Mutations in a nanobody designed against receptor-type tyrosine-protein phosphatase delta

The target is a fibronectin type-III domain of mouse receptor-type tyrosine-protein phosphatase delta: VPGKPRLVINHTQMNTALIQWHPPVDTFGPLQGYRLKFGRKDMEPLTTLEFSEKEDHFTATDIHKGASYVFRLSARNKVGFGEEMVKEISVPEE

The starting nanobody (VHH) is: EVQLVESGGGTVQPGGSLRLSCEVSGTGFRILDAGWDRQAPGKQRELVATIDEDGSTSYADSVKGRFAISRDKDKNTVYLEMNNLKPEDTAVYYCDVIWTYIGAWFEERSWGQGTQVTVSS

The two are predicted to dock like this:
Amino acid sequence: VPGKPRLVINHTQMNTALIQWHPPVDTFGPLQGYRLKFGRKDMEPLTTLEFSEKEDHFTATDIHKGASYVFRLSARNKVGFGEEMVKEISVPEE
Amino acid sequence: EVQLVESGGGTVQPGGSLRLSCEVSGTGFRILDAGWDRQAPGKQRELVATIDEDGSTSYADSVKGRFAISRDKDKNTVYLEMNNLKPEDTAVYYCDVIWTYIGAWFEERSWGQGTQVTVSS
């Protein structure tokens, strides 16, 4: 399975976050896509989205001030999904 | 913002060694993840090594066993030890960091101007 992808939670405009990623350095064969799990840290289940190997970003909407979010991203090859890169953010009240 | 300055490149014979350094400077920042990219003439830029915030490292197959990435958190400096260099390692090497301002919730990715590594007999 692939290693961890690189994940960047980028600057947002009004109630959004730009999630950008890059392939793992060690893919162990051709990549076939990515899976992103995200949502409020204290709320289950997380939203799961799948992306093709050509996609490299997603814009999350409805990001609330004062809330904390978790993002879990893994890459997939023919063997399966690999190790997750995990990031958490805490959006300030202001 | 941060500024990244790479150094340590040069010309070596096959089998030689070099140590690249990347000094990151700025005000009120923290490096989260770091890595080294390289770009050879006529080729696409490729990521060759990464080190994440907890110190876990990963390497491209082409450099595994020969390159070692490390960092010094006190100096905000990222290193790449390159051993047993081969002509195909010839490229411009770029330091590649993901960082954040202290207290911010968003992250940024930056890389420097690069340092040339040439391996030739």
């Amino acid at each position: 399975v692939p290693g961890k992808p690189r994940l960047v939670i980028n600057h947002t405009q009004m109630n959004t976050a730009l999630i950008q990623w890059h392939p793992p350095v060690d893919t162990f064969g051709p990549l076939q896509g990515y899976r992103l799990k995200f949502g409020r840290k204290d709320m289950e289940p997380l939203t799961t989205l799948e992306f093709s190997e050509k996609e490299d970003h997603f814009t999350a909407t409805d990001i609330h001030k004062g809330a904390s979010y978790v993002f879990r991203l893994s890459a997939r090859n023919k063997v399966g999904f690999g190790e997750e890169m995990v990031k958490e953010i805490s959006v300030p009240e202001e | 913002e941060v500024q990244l300055v790479e150094s340590g490149g040069g010309t070596v014979q096959p089998g030689g060694s070099l140590r690249l350094s990347c000094e990151v400077s700025g005000t009120g920042f923290r490096i989260l993840d770091a890595g080294w990219d390289r770009q050879a003439p006529g080729k696409q830029r490729e990521l060759v090594a990464t080190i994440d915030e907890d110190g876990s490292t990963s390497y491209a197959d082409s450099v595994k066993g020969r390159f070692a990435i490390s960092r010094d958190k006190d100096k905000n400096t990222v290193y790449l030890e390159m051993n047993n260099l081969k002509p195909e390692d010839t490229a411009v090497y770029y330091c590649d960091v993901i960082w954040t301002y202290i207290g911010a919730w968003f992250e940024e990715r930056s890389w420097g101007q690069g340092t040339q590594v040439t391996v030739s007999s």

Residues are numbered sequentially along each chain, and belong to the nanobody unless marked as the target's. The site centres on the target strand from R6 to H11, with the basic target residues K4 and K87 and a nonpolar patch at target I89, V91 and P92 nearby. CDR3 runs along this strand, while CDR1 and CDR2 supply acidic side chains and framework L47 rests against target R6 and V25. Nothing here is measured in a laboratory: every structure is modelled, and every effect is judged from the predicted interface. Each variant is compared with the parent sequence, the best design at that point.

The first variant combines D96→E and W105→L in CDR3. D96 forms a salt bridge and a backbone hydrogen bond with target R6, and W105 covers target I89, V91 and P92. Predicted binding is greatly reduced, and the model cannot place the nanobody reliably. A longer acid may misalign the salt bridge, or leucine may be too small for the patch; the two effects cannot be separated.

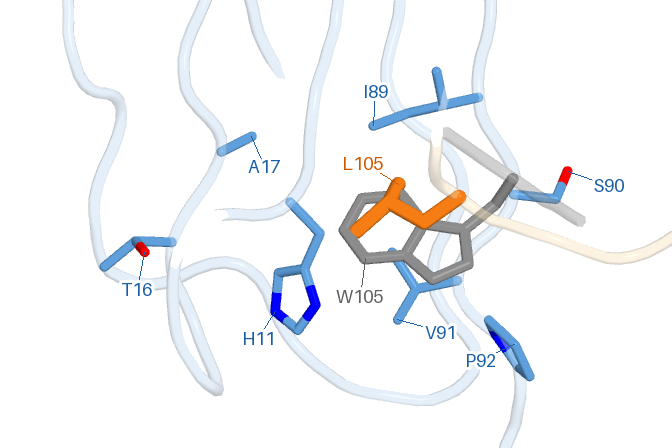
W105→L beside target I89, V91 and P92, with the old side chain gray, the new one orange and target residues blue. Only one of the repeated predictions is pictured each time, with dashes for its possible hydrogen bonds; the text goes by what most predictions agree on, which may be fewer bonds.

A34→Y in CDR1 comes with F106→S in CDR3. A34 grazes target R6, and F106 lies against target N10 and H11. Predicted binding is essentially unchanged, so the parent stays. Y34 remains peripheral, while S106 keeps both neighbours and hydrogen-bonds to the backbone of target H11, perhaps compensating for the lost ring. D33 also switches its salt bridge from target K87 to R6.

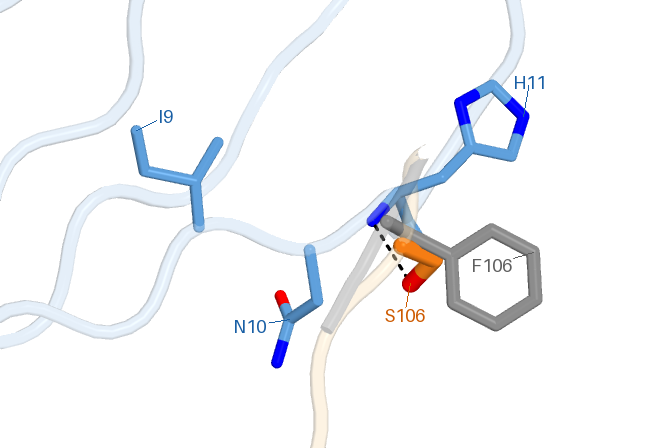
F106→S beside target I9, N10 and H11.

D52→N neutralises a CDR2 residue that forms a salt bridge with target K4. The mutation is predicted to improve binding and enters the parent sequence. N52 only brushes target K4 and M85, so its contacts do not explain the gain, although neighbouring D54 still pairs with that lysine.

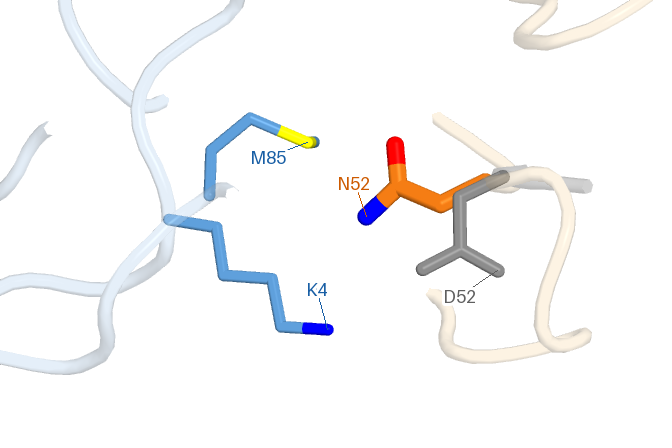
D52→N near target K4 and M85.

The next variant carries D33→E and I98→L. D33 in CDR1 pairs with target K87, and I98 in CDR3 sits against target R6 and V8. The pair is predicted to impair binding severely, leaving no dependable model of the complex. Both mutations preserve chemistry, which suggests that length or branching matters at one or both positions.

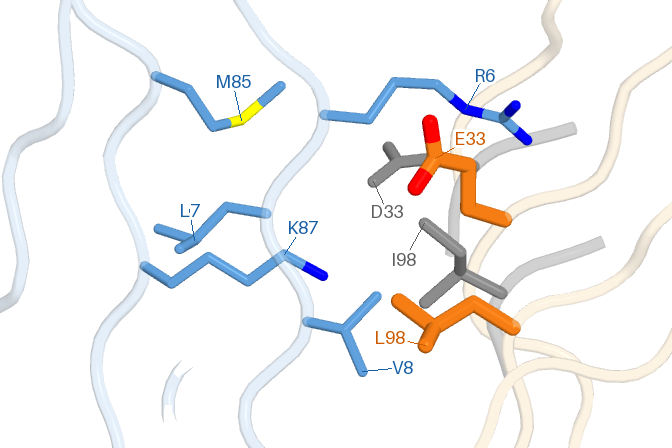
I98→L and D33→E with target R6, V8 and K87.

S56→R places a positive charge in CDR2, where serine is only marginally in contact with target K4. Predicted binding is reduced. The arginine finds a salt bridge with target E83, but it also approaches the positive target K4, which loses its pairing with D54, while D33 shifts from target K87 to R6. Repulsion near the lysine probably outweighs the new ion pair.

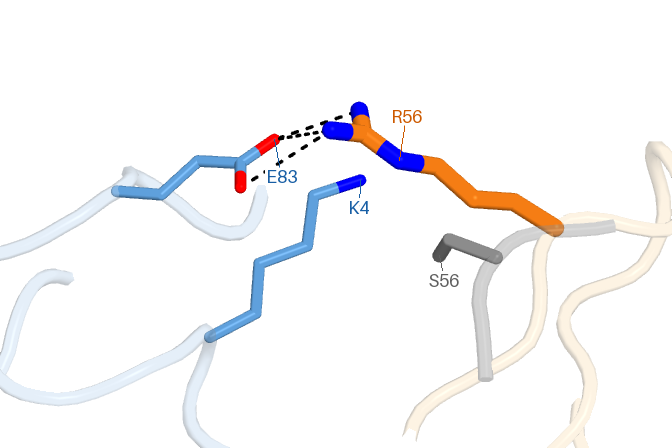
S56→R with target K4 and E83.

L32→W enlarges a CDR1 residue that has no persistent contact with the target. This is predicted to impair binding. Tryptophan makes no lasting contact either, and D96 loses its backbone hydrogen bond to target R6. Any cause is probably indirect, perhaps a bulky ring disturbing the loops.

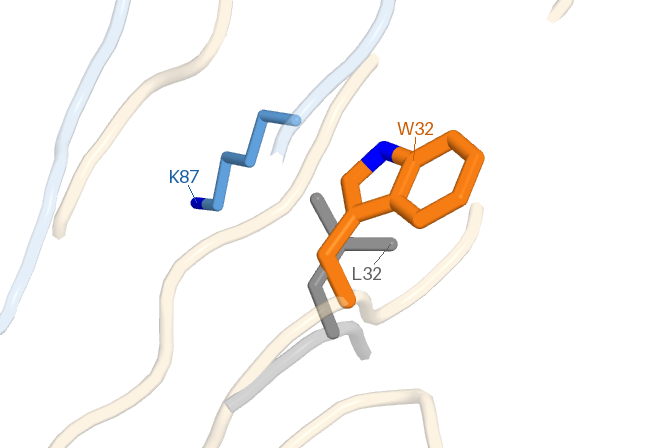
L32→W near target K87.

S58→A and F106→W are made together. S58 in CDR2 skims target V25 and D26, and F106 contacts target N10 and H11. Predicted binding is improved, and both mutations are carried forward. Each new residue keeps the same neighbours, so the contacts credit neither. The backbone hydrogen bond from D96 to target R6 disappears here too, suggesting that it is dispensable.

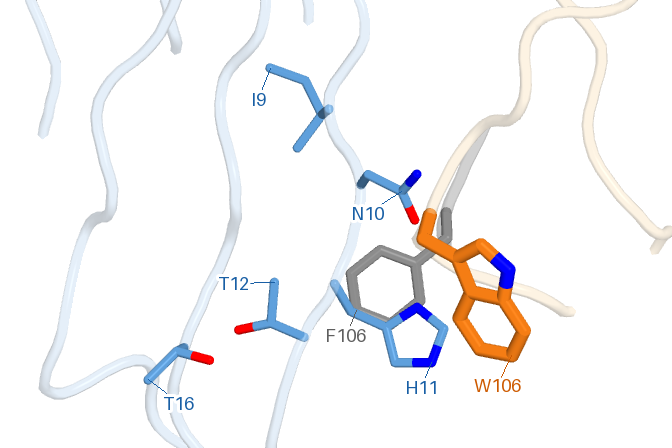
F106→W beside target N10 and H11.

W106→A then removes the new ring from target N10 and H11. Predicted binding stays about the same, and the parent retains tryptophan. Alanine reaches only target N10, but W105 gains contact with target I9 and N10. The neighbouring ring may fill in, making bulk at position 106 unnecessary.

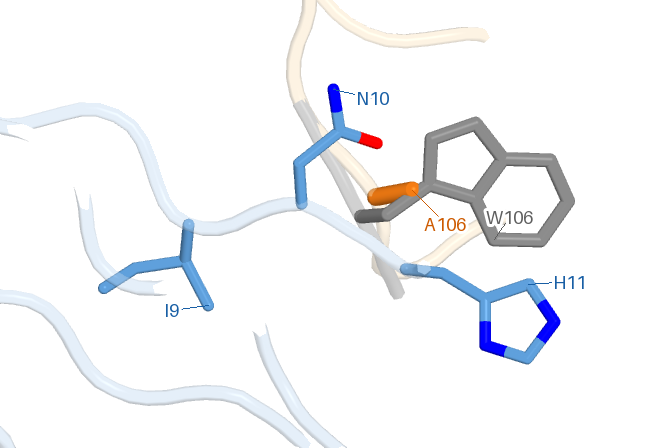
W106→A beside target I9, N10 and H11.

Y59→R alters a CDR2 residue on the fringe of target V25 and D26. No appreciable change in binding is predicted, and the mutation is not kept. Arginine remains just as peripheral and forms no salt bridge with target D26, so its charge seems to go unused.

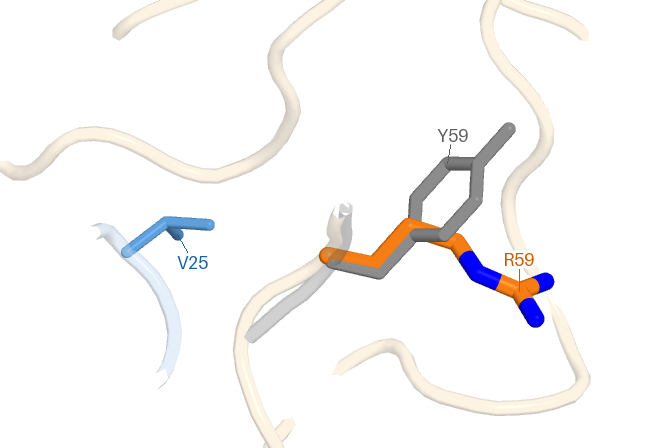
Y59→R near target V25.

Another variant combines Y59→W, W106→Q and E107→N. Y59 is peripheral and W106 meets target N10 and H11. E107 in CDR3 hydrogen-bonds to the backbone of target I9, lies against target I9 and K87, and forms a salt bridge with the latter. Predicted binding is sharply reduced. W59 stays at the margin, Q106 loses target H11, and N107 keeps the hydrogen bonds but exchanges target K87 for V8. The shorter side chain at 107 may fit poorly, but no single mutation can be blamed.

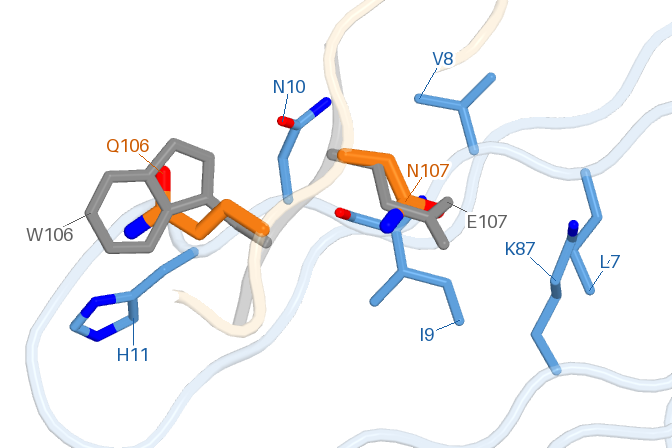
E107→N and W106→Q along target V8 to H11, with target K87.

D33→G removes the CDR1 side chain that pairs with target K87. On its own, it is predicted to impair binding greatly. Glycine has no stable contact, and the salt bridge between D54 and target K4 is lost as well. The aspartate probably anchors the nanobody on this basic surface, and glycine may also loosen the loop.

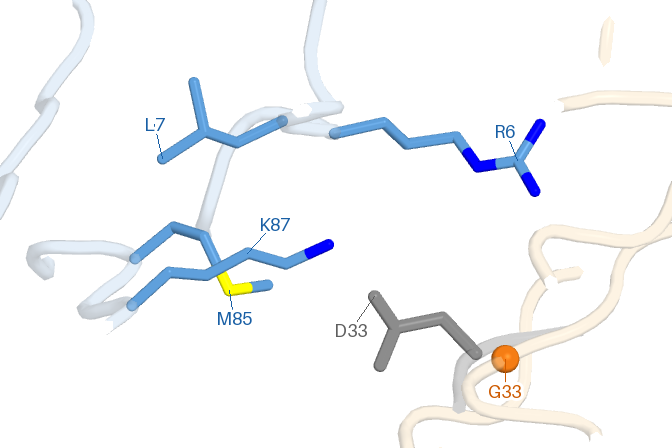
D33→G with target R6, M85 and K87.

Y59→P returns to the edge of target V25 and D26. Here predicted binding is reduced, although the light contacts remain. Since arginine is tolerated, the likelier cause is proline's constraint on the backbone than the loss of the aromatic ring.

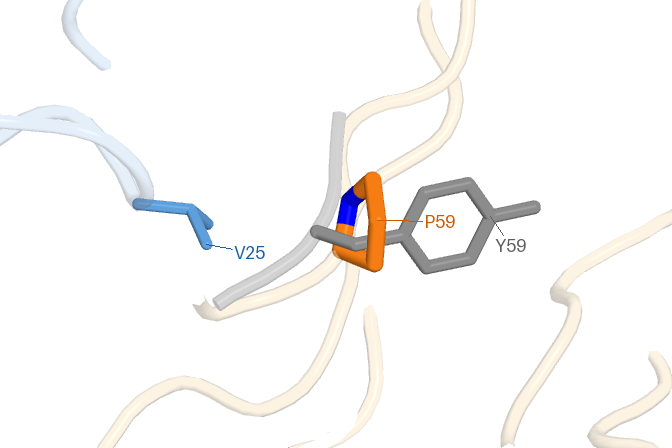
Y59→P near target V25.

N52→Q, D54→S and I98→V are applied together. N52 lightly meets target K4 and M85, D54 pairs with target K4, and I98 contacts target R6 and V8. The combination is predicted to impair binding. Q52 hydrogen-bonds to target K4 and rests on target M85, but S54 loses contact, and both V98 and L47 fall away from target R6. D33 gains a salt bridge with that arginine, yet the lost charge at 54 and the thinner packing may count for more.

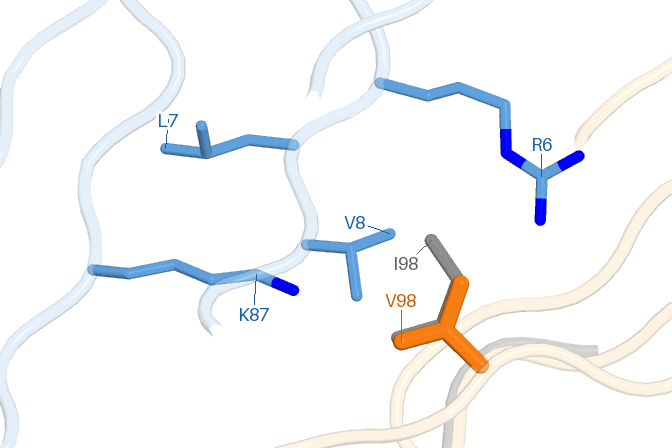
I98→V with target R6, L7, V8 and K87.

R109→M replaces a CDR3 arginine that contacts and hydrogen-bonds to target H22 while lying close to the positive target R6. Predicted binding is improved, and methionine joins the parent sequence. It fits against target V8 and H22, although L47 loses contact with target R6. Relief of charge repulsion and added nonpolar contact plausibly outweigh the lost hydrogen bond.

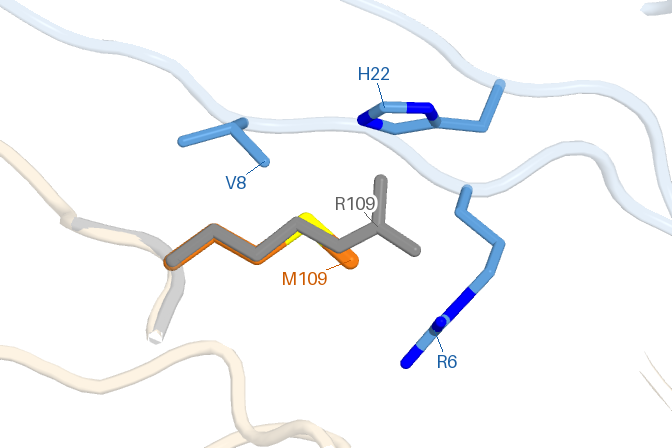
R109→M with target R6, V8 and H22.

N52→L puts a nonpolar side chain where asparagine brushes target K4 and M85. It is predicted to impair binding. Leucine settles against target M85, L47 regains target R6 and W111 reaches target H22, but D54 loses its salt bridge with target K4. A polar residue at 52 may help hold that lysine in place.

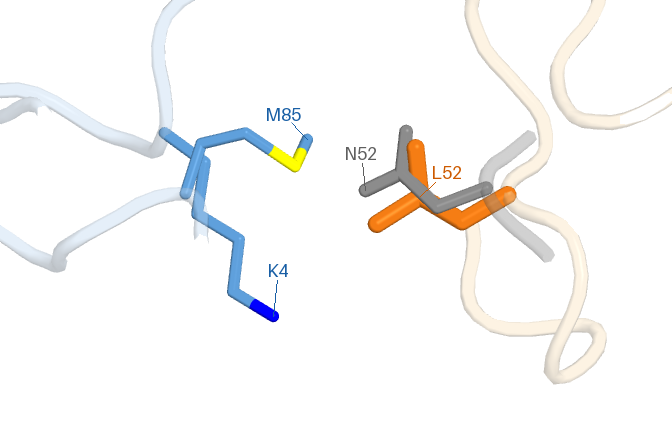
N52→L near target K4 and M85.

The following variant carries N52→D, Y59→F and E107→Q. N52 and Y59 make only light contacts, whereas E107 bonds to the backbone of target I9 and pairs with target K87. Predicted binding is improved, and all three are carried forward. D52 restores its salt bridge with target K4, F59 remains peripheral, and Q107 keeps the contacts with target I9 while releasing K87. This variant alone cannot apportion the gain, especially as asparagine is favored at 52 in the starting background.

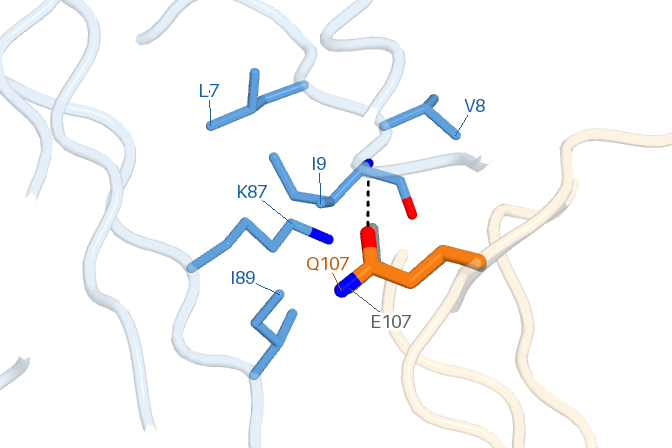
E107→Q with target V8, I9 and K87.

L32→M, F59→I and I98→L come next. In this parent, L32 grazes target K87, F59 borders target V25 and D26, and I98 contacts target V8. Together they are predicted to impair binding. All three keep their neighbours, but M109 loses target V8 and H22. Leucine at 98 may displace the methionine from the valine they share, though the other mutations could contribute.

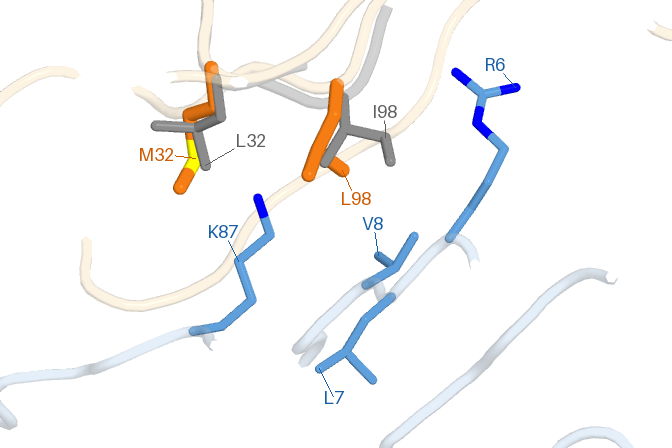
I98→L and L32→M with target R6, V8 and K87.

Q107→E restores the charge on the residue that lies against target I9 and hydrogen-bonds to its backbone. Predicted binding is reduced, which isolates glutamine as the better choice in this background. Glutamate keeps those bonds and regains the salt bridge with target K87, but D54 loses its pairing with target K4. Because D33 already serves target K87, a second acid may add little while shifting the interface.

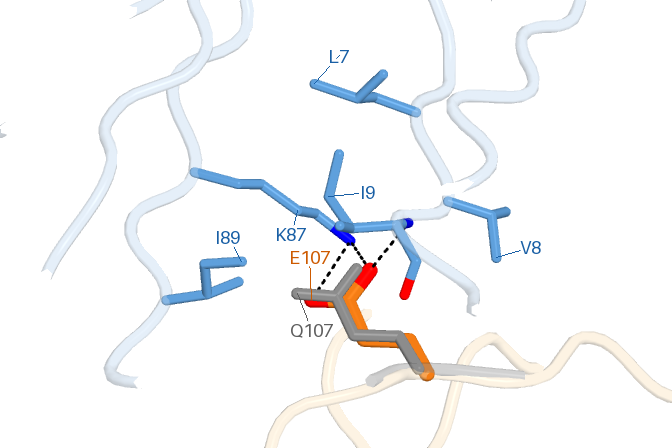
Q107→E with target V8, I9 and K87.

The best design overall differs from the start by S58→A, Y59→F, F106→W, E107→Q and R109→M. It has a confidently modelled interface and much improved predicted binding. Its sequence is: EVQLVESGGGTVQPGGSLRLSCEVSGTGFRILDAGWDRQAPGKQRELVATIDEDGSTAFADSVKGRFAISRDKDKNTVYLEMNNLKPEDTAVYYCDVIWTYIGAWWQEMSWGQGTQVTVSS

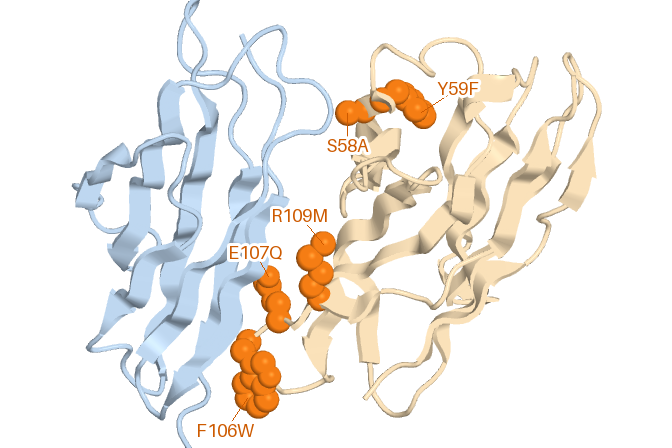
The final complex, with the target pale blue, the nanobody pale orange and side chains that differ from the start as orange spheres.

The predictions favor a binder that meets the target's basic residues with well-placed acids: D33 for K87, D96 for R6, and D54 for K4, with aspartate or asparagine at 52 depending on the background. D33 has the clearest support from a single mutation. Along the target strand, they favor a neutral glutamine at 107, bonded to the backbone of target I9, and a nonpolar methionine at 109 against target V8 and H22. I98 on target V8 and W105 on target I89, V91 and P92 appear worth preserving, although they, like D96, are only ever changed in combination. Position 106 accepts large and small side chains, and 59 tolerates some variety.

The predictions disfavor positive charge near target K4 or R6, a second acid at 107, glycine at 33, tryptophan at 32, leucine at 52 and proline at 59. An added salt bridge does not by itself improve predicted binding, and is best judged by what the rest of the interface gives up.